Side-chain swaps in a nanobody against an HMA domain-containing protein

A phenylalanine projects from a helix of the target, an HMA domain-containing protein from Gammaproteobacteria, with an aspartate about one turn away on either side. The starting binder, a 122-residue nanobody, covers this ring. Every structure and effect described here is predicted, and none rests on a binding measurement.

Target sequence: MNTLHFYVNSDIDADRLTFVKADLMAMSHVRNVEIGKGSPRELMIDVDEHSNMTMSLLDHLNDVGLKAEISYS

Starting nanobody: QVQLQESGGGLVQAGGSLRLSCAVSGSISGIKVTGWYRQAPGKQREFVASIITSGSTLYRDSVKGRFTISRDNAKNTVYLQMNSLKPEDTAVYYCNAADMDDLDPTVKGIYWGQGTQVTVSS

Backbone model:
């Protein structure tokens, strides 16, 4: 189990958060999603080991308008 | 426990229209998000559109203005109206539903339909 970290736009309302959680959990190899309340928001995604999901998740998040960046912390 | 049945796919000429339906049945009280994904041969499955119980919608940028998602709560059915279809819209379209906790929007389950083929000829 690997946890990937991203930063996303803090102006996401409750409906958008609901969409994002449902959409990410629909992706293969995604096991859990947590979204922080800070600014910028931290998005933590648990994925299967060796799934190599970082770029596909980044592309997906940007496709739905979240302006995501990889967090290297 | 949750069953999704798609219908309305088929063959259509470019510029034409189709309406997809997804009937949702079973233990549906926790279903908060229902939507559509699509997969063309050799490509990853991609998001198309979704709708939540409040009526808010989300669309993939490439389909905005051409596709409309809607919900009939009495029938527990979600529709995808697809207008101005292009050959690049050709794919198997899948209905998807998410069971989510009300209090903490944790996803409790994800359900998929079997898919319906949409083919757009030039």
């Amino acid at each position: 189990m690997n946890t990937l970290h991203f930063y996303v736009n803090s102006d996401i309302d409750a409906d958008r958060l609901t969409f994002v959680k449902a959409d990410l959990m629909a992706m293969s190899h995604v096991r859990n999603v947590e979204i922080g309340k800070g600014s910028p928001r931290e998005l933590m995604i648990d994925v299967d080991e060796h799934s190599n999901m970082t770029m596909s998740l980044l592309d997906h998040l940007n496709d739905v308008g979240l302006k995501a960046e990889i967090s290297y912390s | 426990q949750v069953q999704l049945q798609e219908s309305g796919g088929g063959l259509v000429q470019a510029g034409g229209s189709l309406r997809l339906s997804c009937a949702v049945s079973g233990s549906i009280s926790g279903i908060k998000v229902t939507g559509w994904y699509r997969q063309a041969p050799g490509k990853q499955r991609e998001f198309v559109a979704s709708i939540i119980t409040s009526g808010s919608t989300l669309y993939r940028d490439s389909v905005k203005g051409r596709f409309t998602i809607s919900r009939d709560n009495a029938k527990n059915t979600v529709y995808l109206q697809m207008n101005s279809l292009k050959p690049e819209d050709t794919a198997v379209y899948y209905c998807n539903a998410a069971d989510m906790d009300d209090l903490d929007p944790t996803v409790k389950g994800i359900y998929w339909g079997q898919g319906t083929q949409v083919t757009v000829s030039s």

Numbering is sequential along each chain and follows no antibody scheme. Each variant is made from and compared with the working design, the best so far.

1. First comes V33Y+T106Y, predicted to do little to binding. In CDR1, Val33 touches target Ala22, and the larger tyrosine also reaches target Phe19 and Asp23. Position 106 in CDR3 finds no lasting partner either way. The wider contact brings no evident benefit, so the starting nanobody remains the working design.

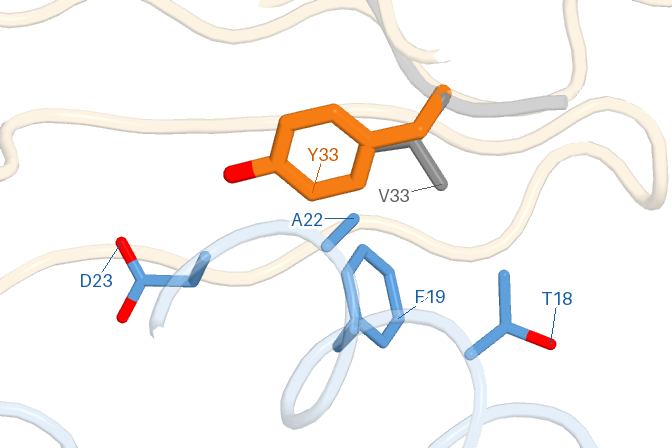
V33Y beside target Thr18, Phe19, Ala22 and Asp23, with the old side chain gray, the new one orange and target residues blue. Here and below, any dashes link polar atoms that lie close in one sampled model; a bond that most other predictions lack is treated as absent in the text.

2. As for M100N, the nanobody is expected to bind worse. Met100 in CDR3 rests against target Thr18, whereas asparagine only grazes that area, and binder Pro105 loses its backbone hydrogen bond to target Lys21. A short, polar side chain probably supports the loop less well. Methionine stays.

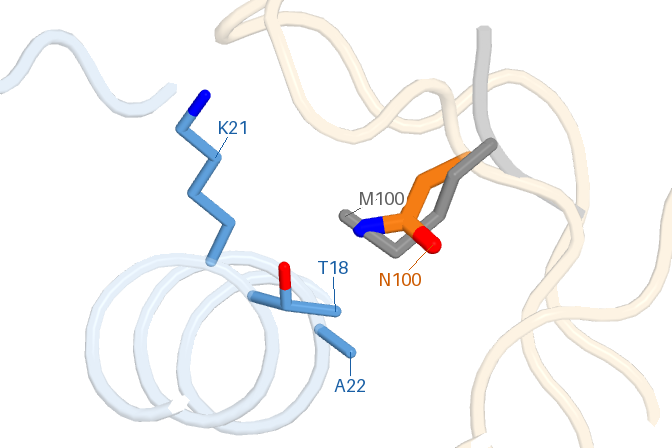
M100N with target Thr18, Lys21 and Ala22.

3. The computed verdict on I51T+L58A is essentially unchanged binding. In CDR2, position 51 hardly reaches target Phe19 with either side chain. Ala58 keeps leucine's contact with that ring but loses target Val64, as does framework Phe47, and the salt bridge from binder Arg60 to target Asp63 disappears. These contacts seem dispensable here, but neither swap is kept.

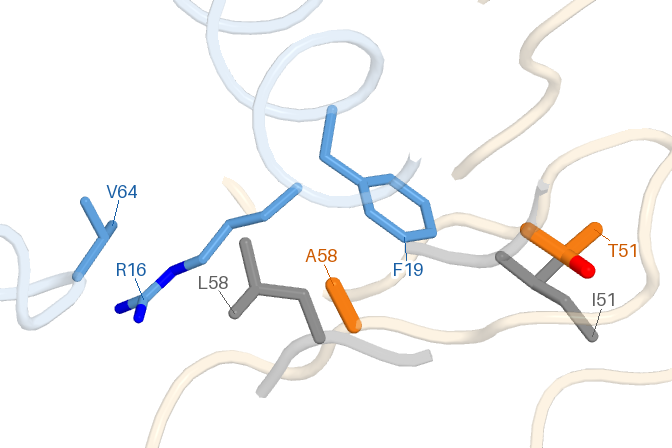
I51T+L58A with target Arg16, Phe19 and Val64.

4. V33Y alone probably makes no difference to predicted binding. Tyrosine adds target Phe19 to valine's contact with Ala22. Binder Met100 also gains target Ala22, while binder Ile110 loses target Ala26. Position 33 apparently has room for a ring without needing one, and valine stays.

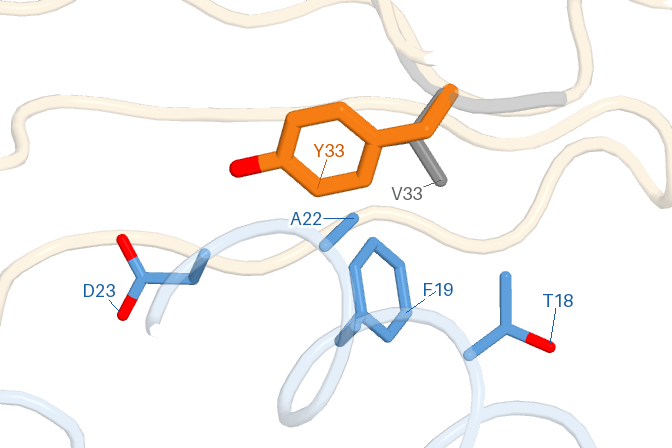
V33Y alone, near target Thr18, Phe19, Ala22 and Asp23.

5. Modelling suggests that S54Y+P105Q scarcely affects recognition of the target. Tyrosine gives up the hydrogen bond from Ser54 in CDR2 to target Asp15. Gln105 hydrogen-bonds to target Thr18, while binder Asp104 takes over proline's backbone bond to target Lys21. Gains and losses may cancel, and the pair is set aside.

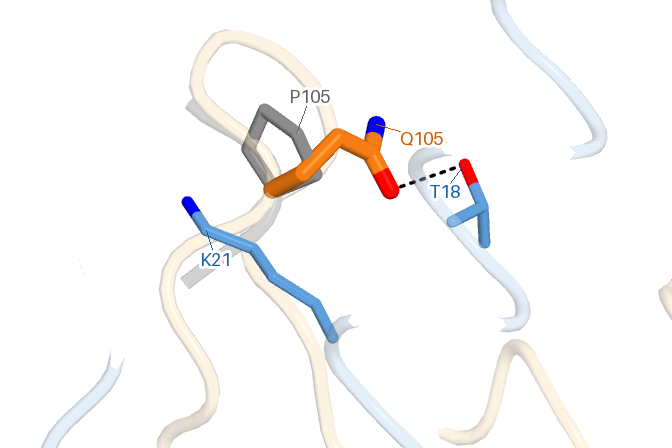
P105Q with target Thr18 and Lys21.

6. Next is I52R+L58G, for which the prediction is greatly reduced binding. Ile52 and Leu58 in CDR2 both lie against target Phe19, but the variant cannot be placed reliably, so its contacts are unknown. Exchanging this hydrophobic cover for a charge and a flexible glycine is a plausible cause, though neither swap can be singled out. Both are dropped.

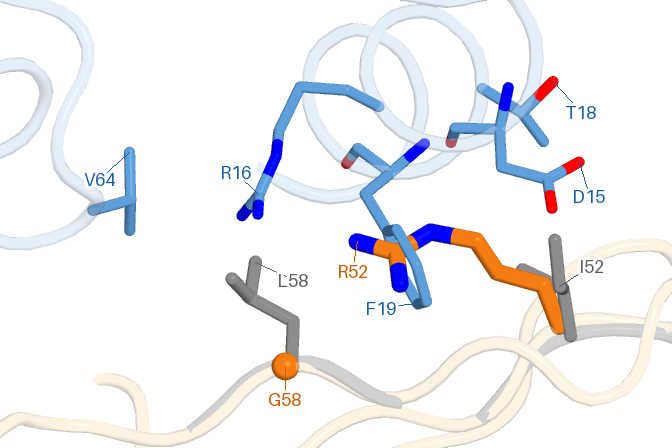
I52R+L58G laid onto the earlier design's pose, with target Asp15, Arg16, Thr18, Phe19 and Val64.

7. With S54G, the modelled nanobody binds about as well as before. Glycine has no hydroxyl and loses serine's hydrogen bond to target Asp15. That bond seems to contribute little, perhaps because binder Ser56 engages the same aspartate. The working design is unchanged.

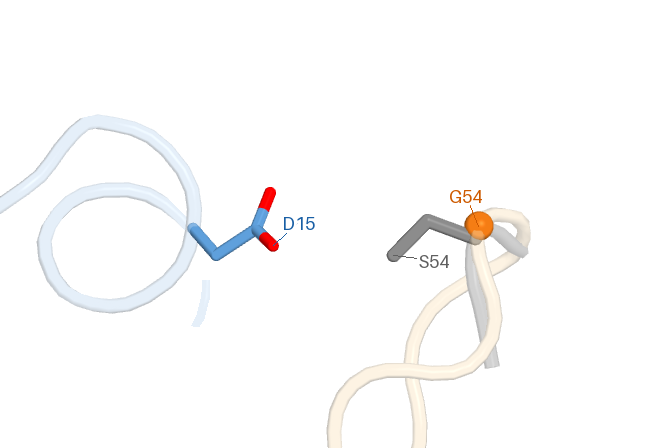
S54G beside target Asp15.

8. The verdict on I52L+L58F is improved predicted binding. Leu52 keeps target Asp15 and trades Phe19 for Thr18. Phe58 leaves target Val64 and lies across Asp15, Arg16 and Phe19. Framework Phe47 now meets target Phe19 too, while binder Ser56 leaves it. The resulting aromatic cluster may explain the gain, although the swaps share the credit. This variant becomes the working design.

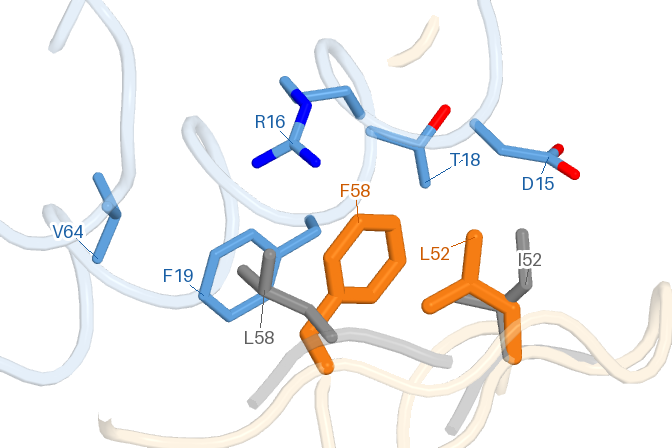
I52L+L58F with target Asp15, Arg16, Thr18, Phe19 and Val64.

9. S50F+S54E is expected to impair binding. In CDR2, Phe50 retains serine's contact with target Phe19 and extends to Asp23, while Glu54 replaces a hydrogen bond to target Asp15 with a nearby negative charge. Repulsion between the acids could be responsible, as could a bulky ring beside target Asp23. Both serines stay.

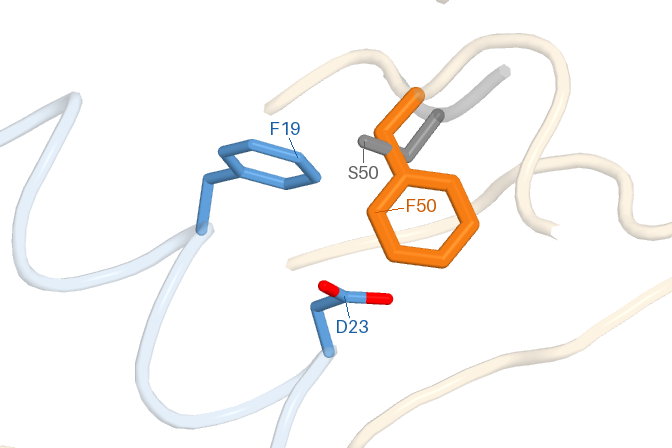
S50F with target Phe19 and Asp23.

10. Our model suggests that T106Y leaves recognition much as it was. Thr106 has no steady partner and tyrosine merely brushes target Lys21, although binder Val33 picks up target Thr18. Position 106 appears peripheral, and the swap is not kept.

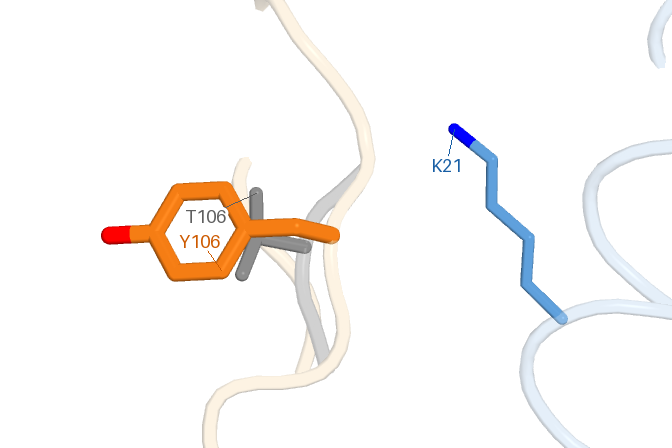
T106Y beside target Lys21.

11. For S54T, the predicted call is no real change in binding. Threonine preserves the hydroxyl and its hydrogen bond to target Asp15, and it fits more closely against that residue. The added methyl seems to offer little, so serine remains.

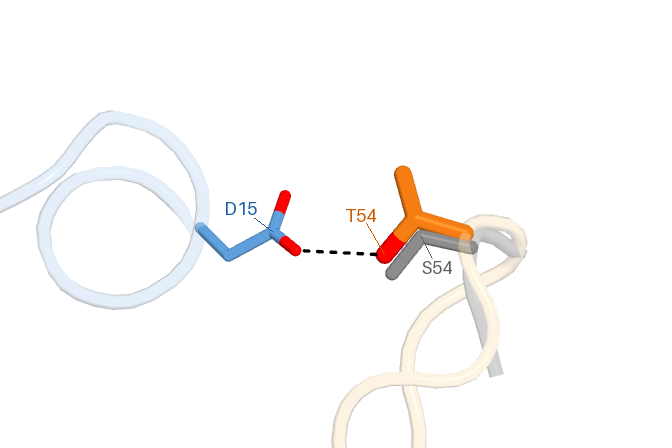
S54T beside target Asp15.

12. As for L52I+S56R, computed binding ends up about the same. Ile52 keeps target Asp15 but loses Thr18. Arg56 exchanges serine's hydrogen bond to target Asp15 for a salt bridge to Asp13, yet also approaches the positive target Arg16. Attraction and repulsion may offset each other, and neither swap is adopted.

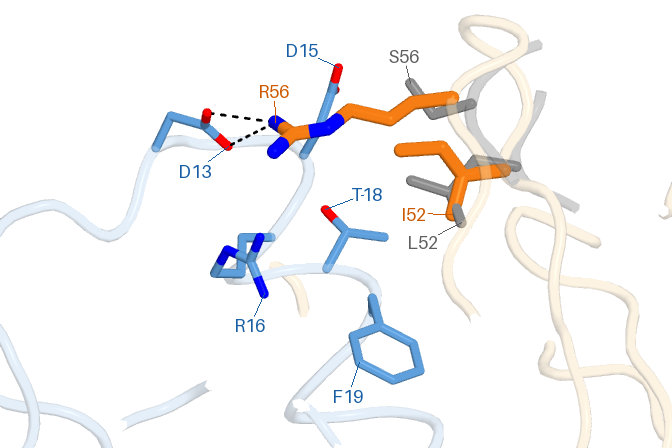
L52I+S56R with target Asp13, Asp15, Arg16, Thr18 and Phe19.

13. The predicted verdict on L52W is sharply reduced binding. Leu52 fits against target Asp15 and Thr18, whereas the tryptophan variant has no dependable placement on the target. The indole is probably too large for the space beside the helix. Leucine stays.

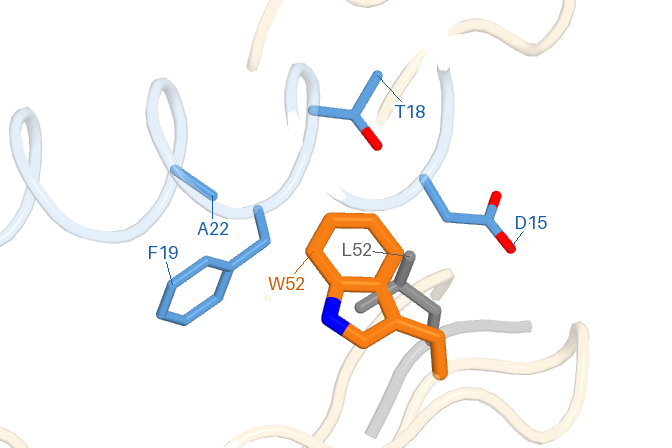
L52W with target Asp15, Thr18, Phe19 and Ala22.

14. F58I+P105T probably makes no difference to modelled binding. Ile58 holds target Phe19 but loses Asp15 and Arg16. Thr105 hydrogen-bonds to target Lys21, as proline's backbone did, and binder Asp104 adds a backbone bond to that lysine. Gains in CDR3 may compensate for the lost ring, or the ring may be inessential. The working design stands.

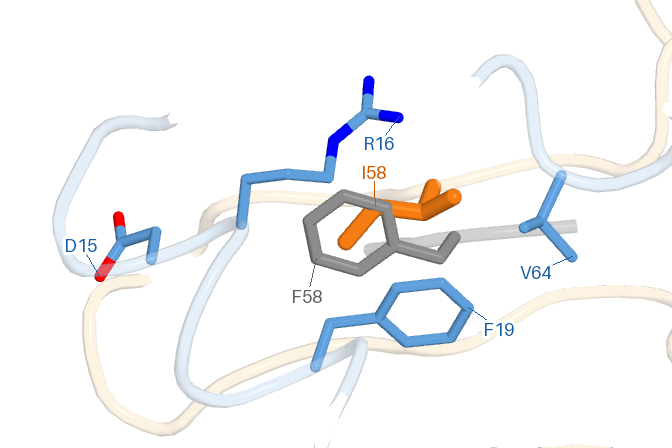
F58I with target Asp15, Arg16, Phe19 and Val64.

15. Modelling suggests that D104T enhances recognition of the target. Asp104 in CDR3 only skims target Lys21, and threonine is similarly marginal to Lys21 and Leu17. The neighbouring binder Pro105, however, now settles against both. The benefit thus seems indirect, with a neutral, branched residue letting the loop sit closer. D104T joins the working design.

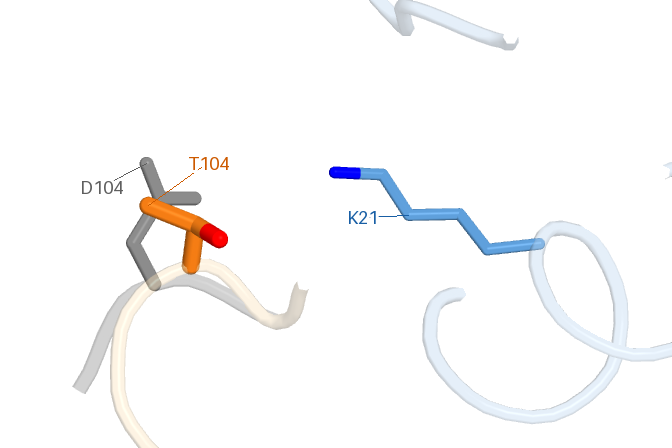
D104T beside target Lys21.

16. Next comes A98W+T104Q, predicted to reduce binding greatly. Ala98 in CDR3 faces target Ala22, and tryptophan extends to Lys21, while Gln104 loses even threonine's light contact. Binder Pro105 parts from target Leu17, and binder Val107 from target Lys21 and Met25. The indole may prise the loop away, though glutamine could contribute. Both swaps are discarded.

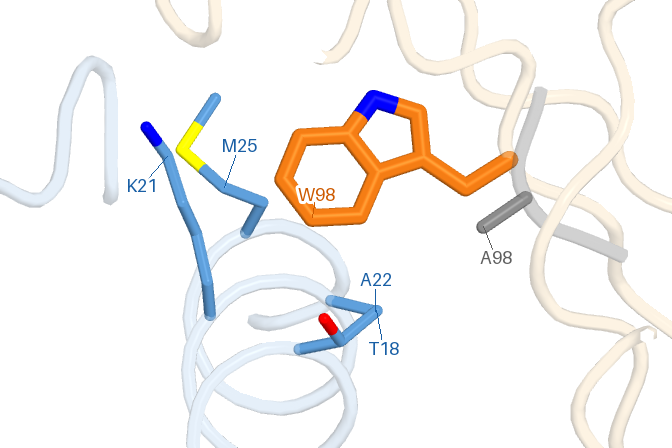
A98W with target Thr18, Lys21, Ala22 and Met25.

17. With F58Y, the nanobody is expected to bind about as well as before. The ring still lies against target Arg16 and Phe19, gaining a hydrogen bond to the backbone of Arg16 but losing Asp15. The exchange appears even, and phenylalanine stays.

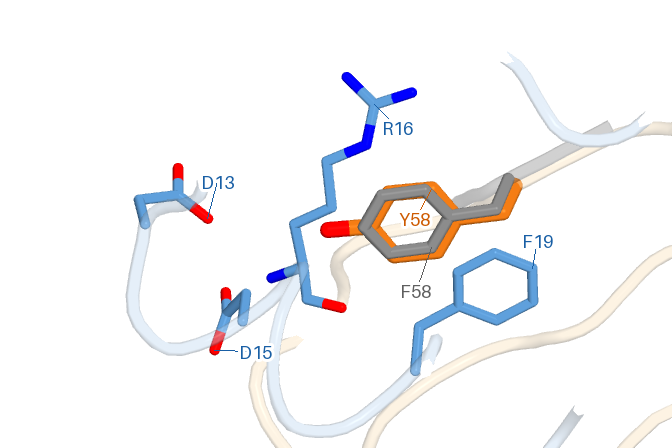
F58Y with target Asp13, Asp15, Arg16 and Phe19.

18. The computed verdict on A98P is reduced binding. Proline preserves alanine's contact with target Ala22, but binder Pro105 no longer nestles against target Leu17 and Lys21. A constrained backbone at position 98 probably shifts the rest of CDR3. Alanine is retained.

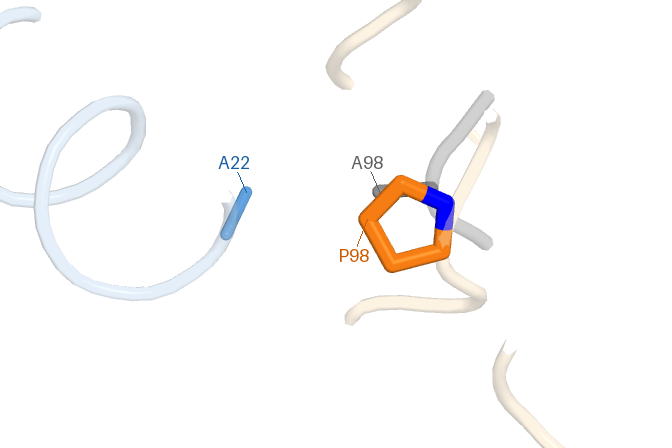
A98P beside target Ala22.

The best design overall carries I52L+L58F+D104T. It is predicted to bind far better than the starting nanobody, with moderate confidence in the modelled interface.

Final nanobody: QVQLQESGGGLVQAGGSLRLSCAVSGSISGIKVTGWYRQAPGKQREFVASILTSGSTFYRDSVKGRFTISRDNAKNTVYLQMNSLKPEDTAVYYCNAADMDDLTPTVKGIYWGQGTQVTVSS

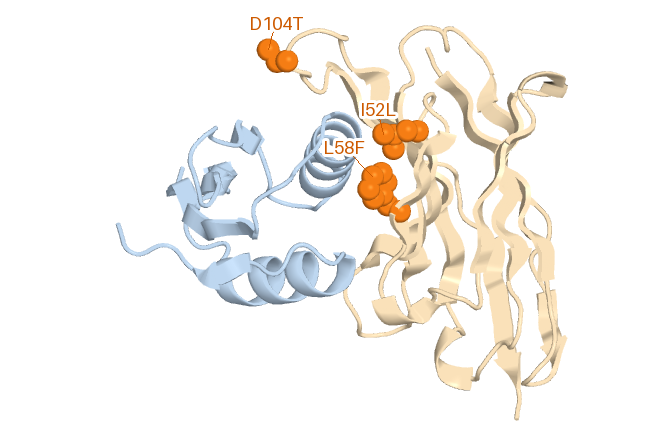
The whole final complex, with the target pale blue, the binder pale orange and side chains that differ from the start as orange spheres.

The predictions favor hydrophobic cover for the target helix from Asp15 to Phe19. On the binder, this means a medium aliphatic side chain at position 52 together with phenylalanine or tyrosine at 58, supported by Phe47. Isoleucine at 58 also serves when accompanied by P105T. In CDR3, they favor a small alanine at 98, methionine over asparagine at 100 and threonine over aspartate at 104, with Pro105, Val107 and Ile110 lying along target Leu17, Lys21, Met25 and Ala26. Framework Tyr37 and Arg60 supply polar links to target Asp23 and Asp63, although neither is varied here.

Binder positions 33 and 106 tolerate tyrosine without predicted gain, and 54 accepts several neutral residues. The models disfavor tryptophan at 52 and proline at 98, along with the pairs I52R+L58G, S50F+S54E and A98W+T104Q. By inference, a binder should avoid uncovering target Phe19, placing an acid beside target Asp15 or lifting CDR3 off the helix.